Engineer: What surface does the binder cover? The target is a resolvase/invertase-type recombinase catalytic domain-containing protein from Euryarchaeota, possibly just one domain of it: MQPKNEELLKFEGIISELKRRDIVVLTHRPTRWGYVVDAVIPSEKVVILKMPDFFKFGVAMRMLQDLTTKLNGDGYQVLMMPRRKMNAEQISAFCDEISVKSPVLAA

The starting binder is a 121-residue nanobody: EVQLVESGGGVVQPGGSLRLSCAASGFSVSLNRMYWYRQAAGIERELIASISRTGRTDYVKSVKGRFTISRDNSENTMYLQMNSLRAEDTGLYYCATRENDLLAGGFIDHWGQGTLVTVSS

Folding the sequences together gives this model.
């Protein structure tokens, strides 16, 4: 499968891990500003966004900055999924930042 | 630019108390999970406490009940109240945070310089 499928599998891996931790995750959620966000974690006030491989830089950055500003104004942190491939350990580490359990930062 | 500056370390006797401060600039402590770590001589840096964006706190077992993490969003400052200090609490204490990387995704880690806590008789 091509890069688009890898991005979908990475996203589903993150969602599955959060659900395994008993964290409520809402997917494909419209906002009042017309943007649709990939995932919302209401208990942590976090929004997760995935980035397609062929995203136009200038337009994408303006839209991301606008969406981030609006979500920050509502008290939400915006997290972009890493562009790099992620194994299960790296997915777990990403989810640690969102989880209510103690994350471990690299020393 | 993101900066974290710890203060409040010092020398105390066992059973004593200290209050550490972490002054933040270049980001909002209210929008980020904040962390306290410590490092004793010859040991890897260990997470001891964190406070989430929504104010939920988490502690490792060795400090739970003795240390309290808090923050003052108006002063953009995080605190660690350390009570009932023990010799094994001696070490260099760091505050830390993770910044979301919008371009690459994931996180960029930010650390302070550390403040020294010595617990000795």

Analyst: It covers a patch of strands, helices and loops with both nonpolar and charged side chains. Every structure and outcome here comes from computation, with nothing measured. Numbering runs sequentially along each chain and follows no antibody scheme. Each design is compared with the best so far, the parent sequence.

Engineer: How would the swap T54D change the interaction with the target?

Analyst: It is predicted to weaken it. This puts a negative charge in CDR2, but neither version has a reliable placement on the target, so contacts cannot explain the loss.

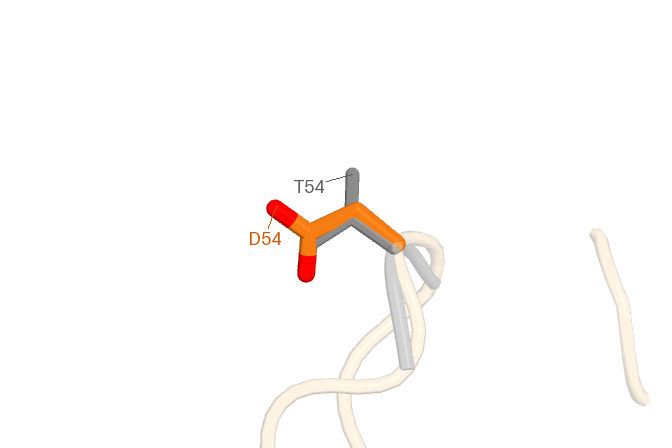
T54D, with the old side chain gray and the new one orange; target residues, blue in these close-ups, are too distant to appear. These views use one predicted model apiece and draw its polar contacts as dashes; the discussion ignores those that don't recur across predictions.

Engineer: Does S52E+N100L tend to improve or spoil binding?

Analyst: It tends to spoil it, in the predictions. CDR2 gains an acid and CDR3 trades an amide for a hydrocarbon. The binding mode stays uncertain, and neither swap can be singled out.

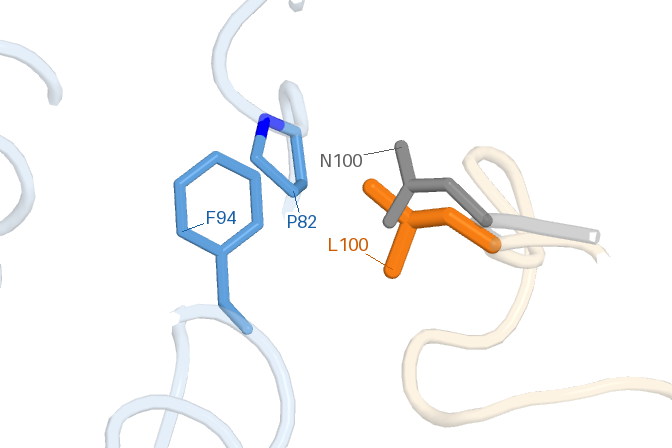
N100L, with target P82 and F94.

Engineer: Tell me plainly whether L103G helps or harms binding.

Analyst: It harms predicted binding. Glycine removes a nonpolar side chain and may loosen CDR3, though there are no dependable contacts to check that against.

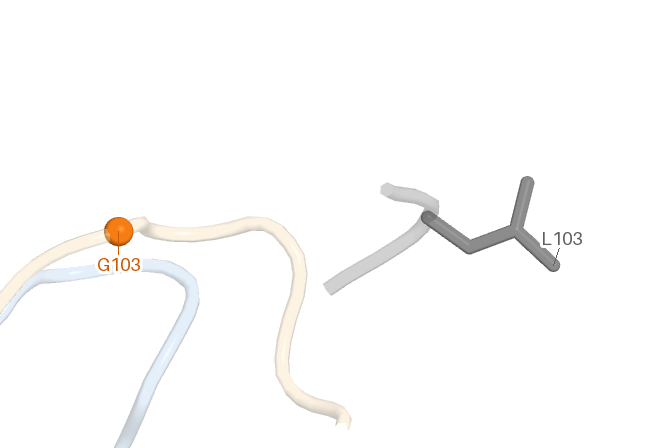
L103G, with no target residue near enough to draw.

Engineer: How would Y59S+G106F change the interaction?

Analyst: It is expected to weaken it. CDR2 loses an aromatic ring and CDR3 gains one. With neither complex modelled convincingly, the cause is unclear. The start remains the parent sequence.

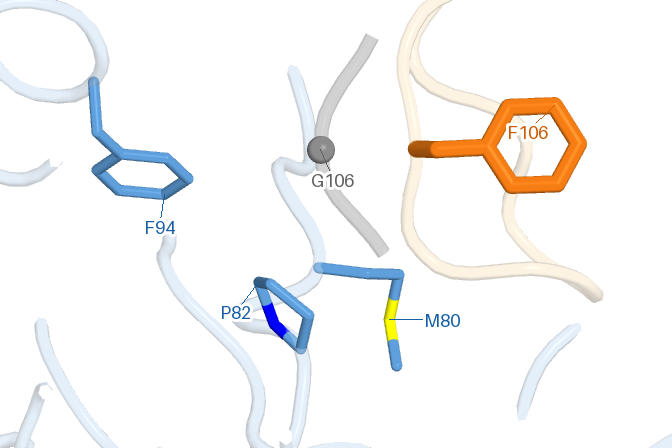
G106F, with target M80, P82 and F94.

Engineer: Does R53V+G106D improve binding or spoil it?

Analyst: It improves predicted binding, and both swaps enter the parent sequence. The previously uncertain binder now has a credible position: V53 in CDR2 rests against target Q77, while D106 in CDR3 lies against target R84 and forms a salt bridge with it. A compact side chain may fit better than arginine at the first site, and an acid complements the positive charge at the second, but their separate contributions are unknown.

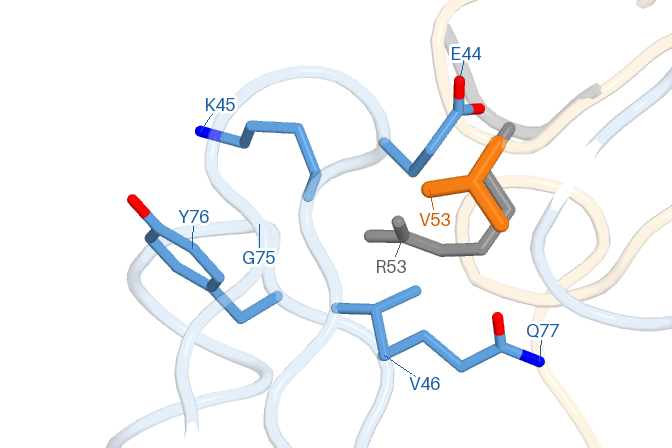
R53V, with target E44, K45, Y76 and Q77.

Engineer: Does L31R help or harm?

Analyst: It harms modelled binding badly. In the parent sequence, L31 of CDR1 nestles against target N72 and G75, with a backbone hydrogen bond to Q77. With arginine, no reliable arrangement emerges. The long, charged side chain may be hard to accommodate so near the target's backbone.

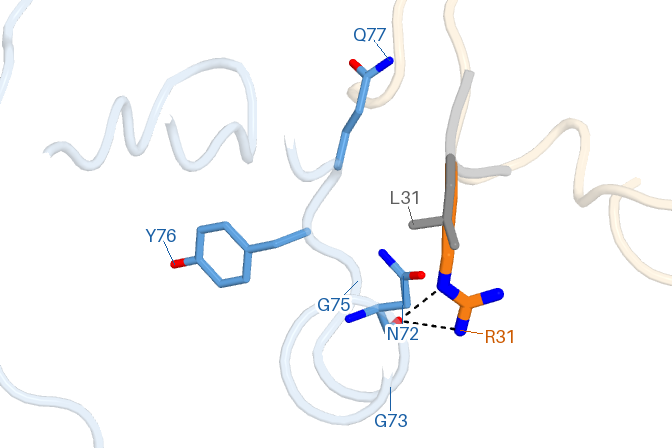
L31R, with target N72, G75 and Q77.

Engineer: What would F107Y do to the interaction?

Analyst: It would weaken it greatly, by prediction. F107 in CDR3 sits against target L79, F94 and E97, whereas the tyrosine variant cannot be placed with confidence. The only addition is a hydroxyl, which suggests that this largely nonpolar spot lacks the room or a hydrogen-bond partner for it.

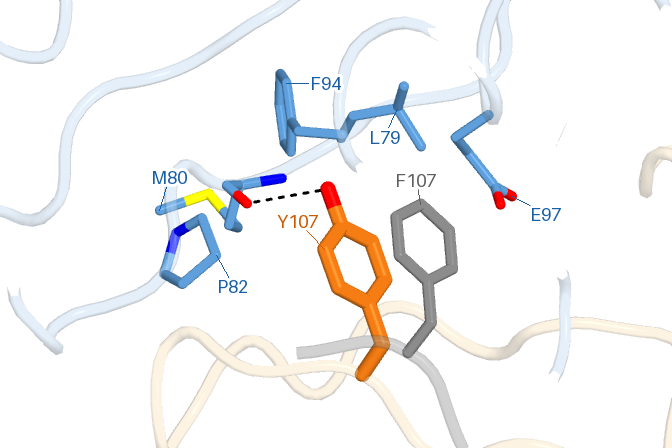
F107Y, with target L79, F94 and E97.

Engineer: Is N32Y+Y35P likely to improve or spoil binding?

Analyst: It is predicted to spoil it severely. In CDR1, N32 only grazes target Q77 and Y35 only brushes target E97, yet the variant has no clear binding mode. Such light contacts hardly explain that. Proline might distort the binder's backbone, or the new tyrosine might crowd its neighbors.

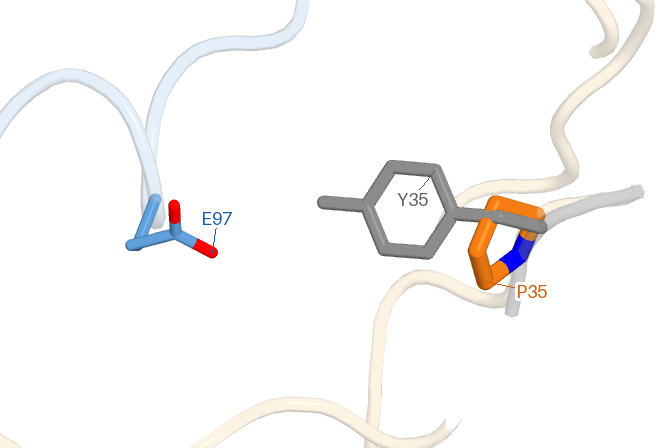
Y35P, with target E97.

Engineer: Plainly, does T54V help or harm?

Analyst: It helps predicted binding and joins the parent sequence. Like threonine, valine lies against target E44 and K45. Replacing the hydroxyl with a methyl keeps the branched shape and may better suit the hydrocarbon stems of those residues, which also fits aspartate's poor showing here. Elsewhere, binder L103 loses contact with target F57, and binder D106 loses its close packing with target R84 while keeping the salt bridge.

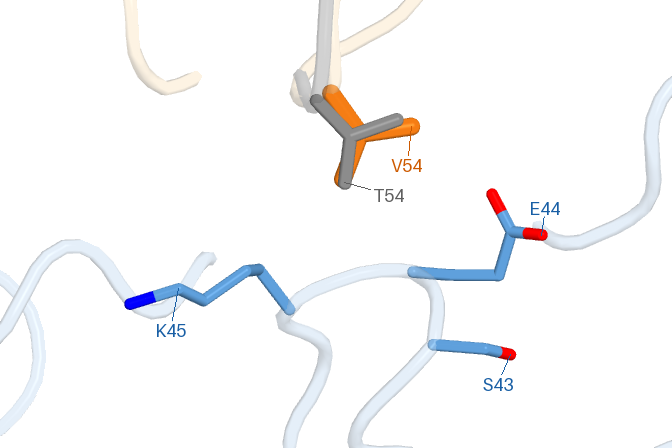
T54V, with target S43, E44 and K45.

Engineer: How would A104V+F107P change the interaction?

Analyst: It is expected to weaken it sharply. In CDR3, A104 makes a backbone-to-backbone hydrogen bond with target R83, and F107 covers target L79, F94 and E97. After the swaps, the placement is unreliable. Losing the ring and constraining the loop with proline is a plausible cause, though valine may contribute.

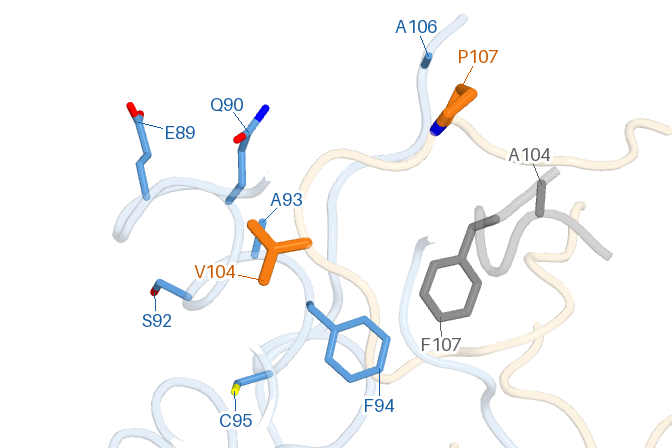
A104V+F107P, with target residues including Q90, A93 and F94.

Engineer: Does L31R+D106N tend to improve or spoil binding?

Analyst: It spoils computed binding by a wide margin. The binder gives up the leucine beside target N72 and G75 and the charge that pairs with target R84, leaving no trustworthy complex. L31R alone is very damaging in an earlier parent sequence, so this says little about D106N.

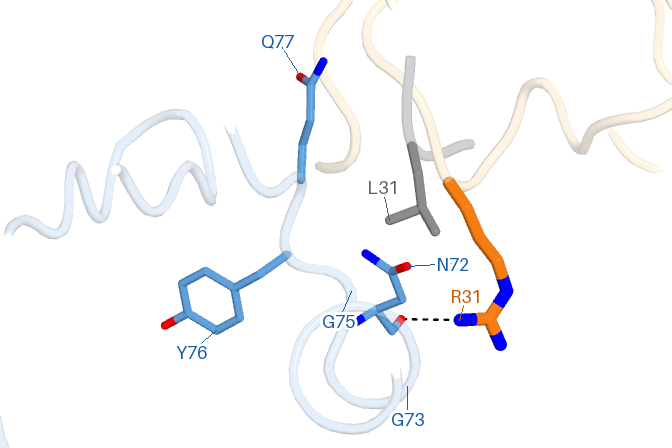
L31R, with target N72, G73, G75, Y76 and Q77.

Engineer: Tell me whether Y35L+D109H helps or harms.

Analyst: It harms, according to the prediction. In the current parent sequence, Y35 hydrogen-bonds to target E97 and leans on target L105, while leucine makes no lasting contact. Position 109 in CDR3 has no consistent target partner either way. Binder L102 gains contact with target V78, but losing the tyrosine's interactions may outweigh that. An indirect effect of D109H is also possible.

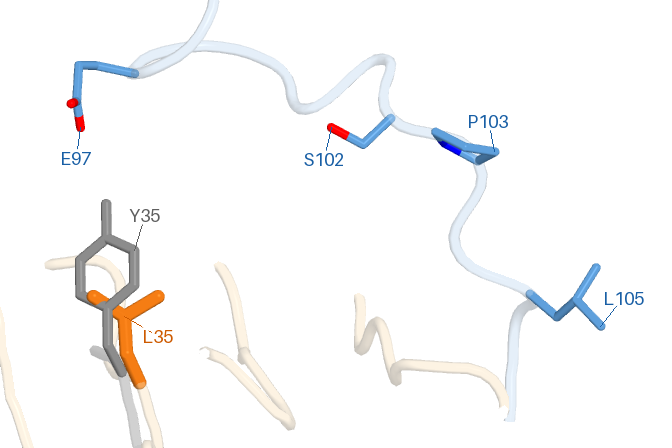
Y35L, with target E97, S102, P103 and L105.

Engineer: How would V53E affect the interaction?

Analyst: It would greatly weaken the modelled interaction. Valine rests on target Q77, and with glutamate the binder's position becomes uncertain. Repulsion from nearby target E44 is possible, as is the cost of burying a charge.

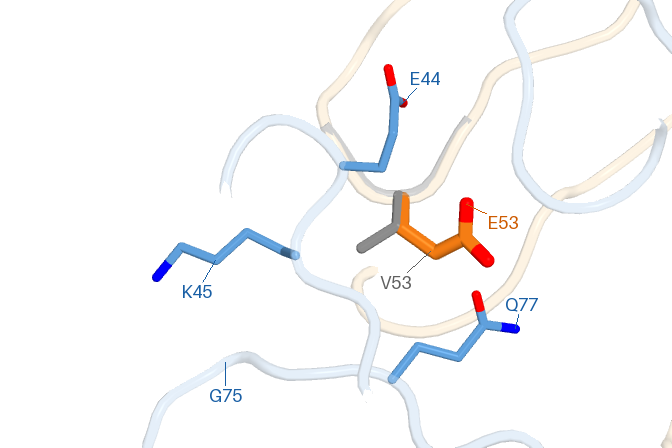
V53E, with target E44, K45, G75 and Q77.

Engineer: Does D58S improve or spoil binding?

Analyst: It seems to do neither in the predictions, so the parent sequence stands. D58 in CDR2 has no persistent target contact, and serine just skims target V100 and P103. Binder R33 gains a hydrogen bond to the backbone of target I98, and binder L103 meets target F57 again, with no clear net benefit.

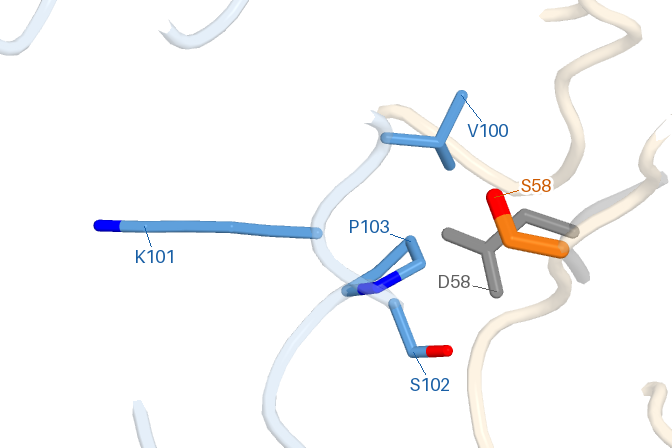
D58S, with target V100, K101, S102 and P103.

Engineer: Does R56G+L103F help or harm?

Analyst: It harms predicted binding severely. R56 in CDR2 forms a salt bridge with target E44, while L103 touches target M61 and has a backbone hydrogen bond to target R83. The variant has no convincing fit. Glycine cannot make the salt bridge and phenylalanine may be too bulky, so either could be responsible.

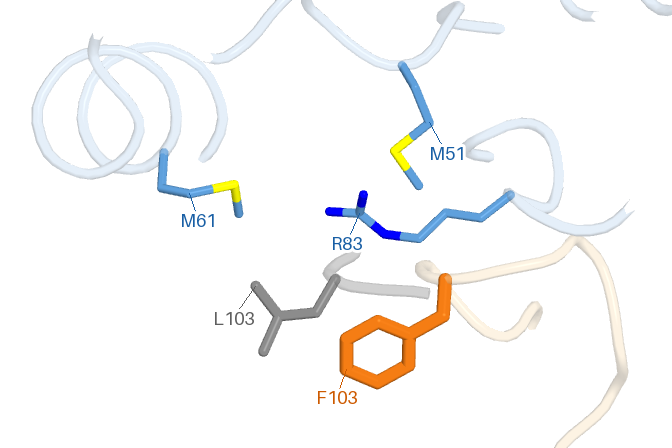
L103F, with target M51, M61 and R83.

Engineer: How would L31N+A104T change the interaction?

Analyst: It is predicted to strengthen it, and both swaps are carried forward. Leucine contacts target N72 and G75, with a backbone hydrogen bond to Q77. Asparagine stays against N72 and hydrogen-bonds to the backbone of target N72 and Y76. A short amide may satisfy that backbone in a way leucine and the much longer arginine do not. T104 keeps alanine's backbone bond with target R83, while binder Y35 loses its hydrogen bond to target E97. Neither swap appears alone, so the gain belongs to the pair.

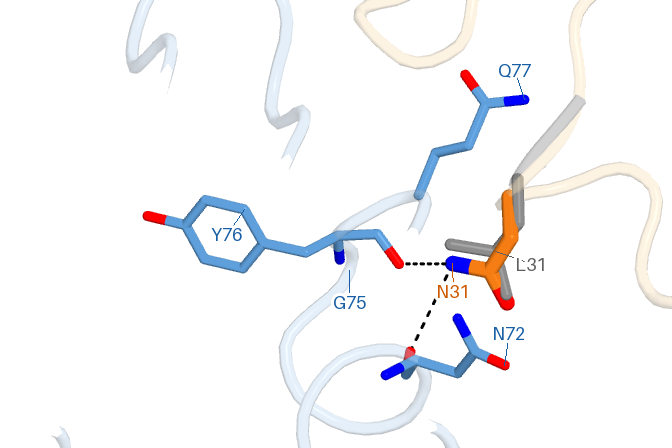
L31N, with target N72, G75, Y76 and Q77.

Engineer: Does N100D tend to improve or spoil binding?

Analyst: It is expected to spoil it badly. N100 in CDR3 lies against target L79 and hydrogen-bonds to the backbone of target M80, while aspartate leaves the binding mode unresolved. Though similar in shape, its charged side chain cannot donate a hydrogen bond, which may explain the loss. Leucine, in the earlier unfavorable pair, cannot donate one either.

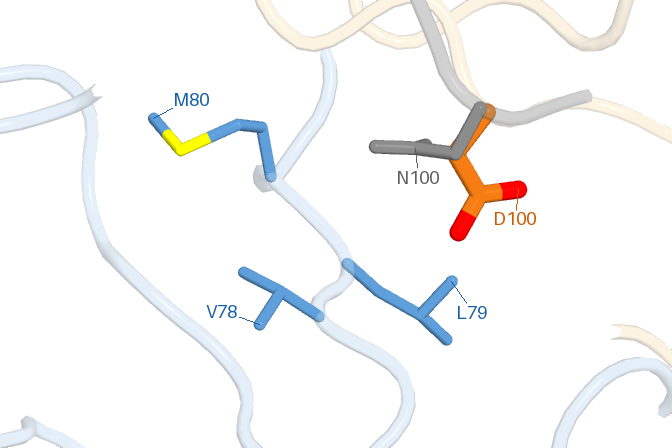
N100D, with target V78, L79 and M80.

Engineer: Which design comes out best overall?

Analyst: The one carrying L31N+R53V+T54V+A104T+G106D. It is predicted to bind far better than the start, with a confidently modelled interface: EVQLVESGGGVVQPGGSLRLSCAASGFSVSNNRMYWYRQAAGIERELIASISVVGRTDYVKSVKGRFTISRDNSENTMYLQMNSLRAEDTGLYYCATRENDLLTGDFIDHWGQGTLVTVSS

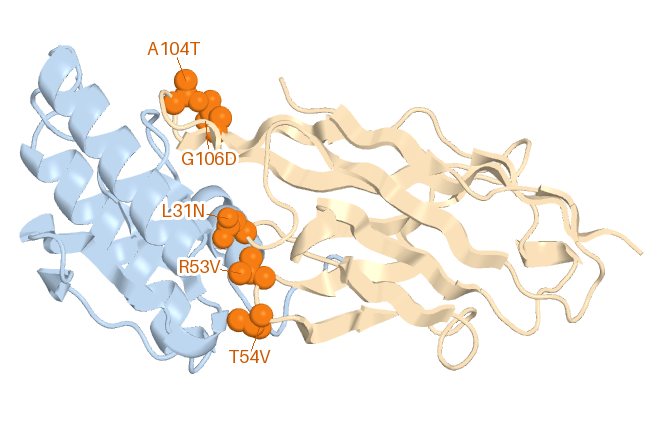
The whole final complex, with the target pale blue, the binder pale orange and side chains that differ from the start as orange spheres.

Engineer: What does this target want from a binder?

Analyst: The predictions favor nonpolar contacts supported by backbone hydrogen bonds and matched charges. In CDR3, that means F107 on target L79 and F94, with L102 and L103 on target L64 and M61 respectively. In CDR2, they favor compact valines at 53 and 54, against target Q77, E44 and K45.

Neutral amides at binder positions 31 and 100 suit the target's backbone at N72, Y76 and M80, and the binder's own backbone at 104 pairs with target R83. Salt bridges join binder R56 to target E44, binder R98 to target E97, and binder D106 to target R84, although no design isolates their worth.

The predictions disfavor arginine at binder position 31, acids at 53, 54 or 100, glycine at 103 and tyrosine at 107. Prolines at 35 and 107 are also suspect, though each appears only alongside another swap. Even close chemical relatives deserve caution at 100 and 107, where a small change carries a large predicted cost.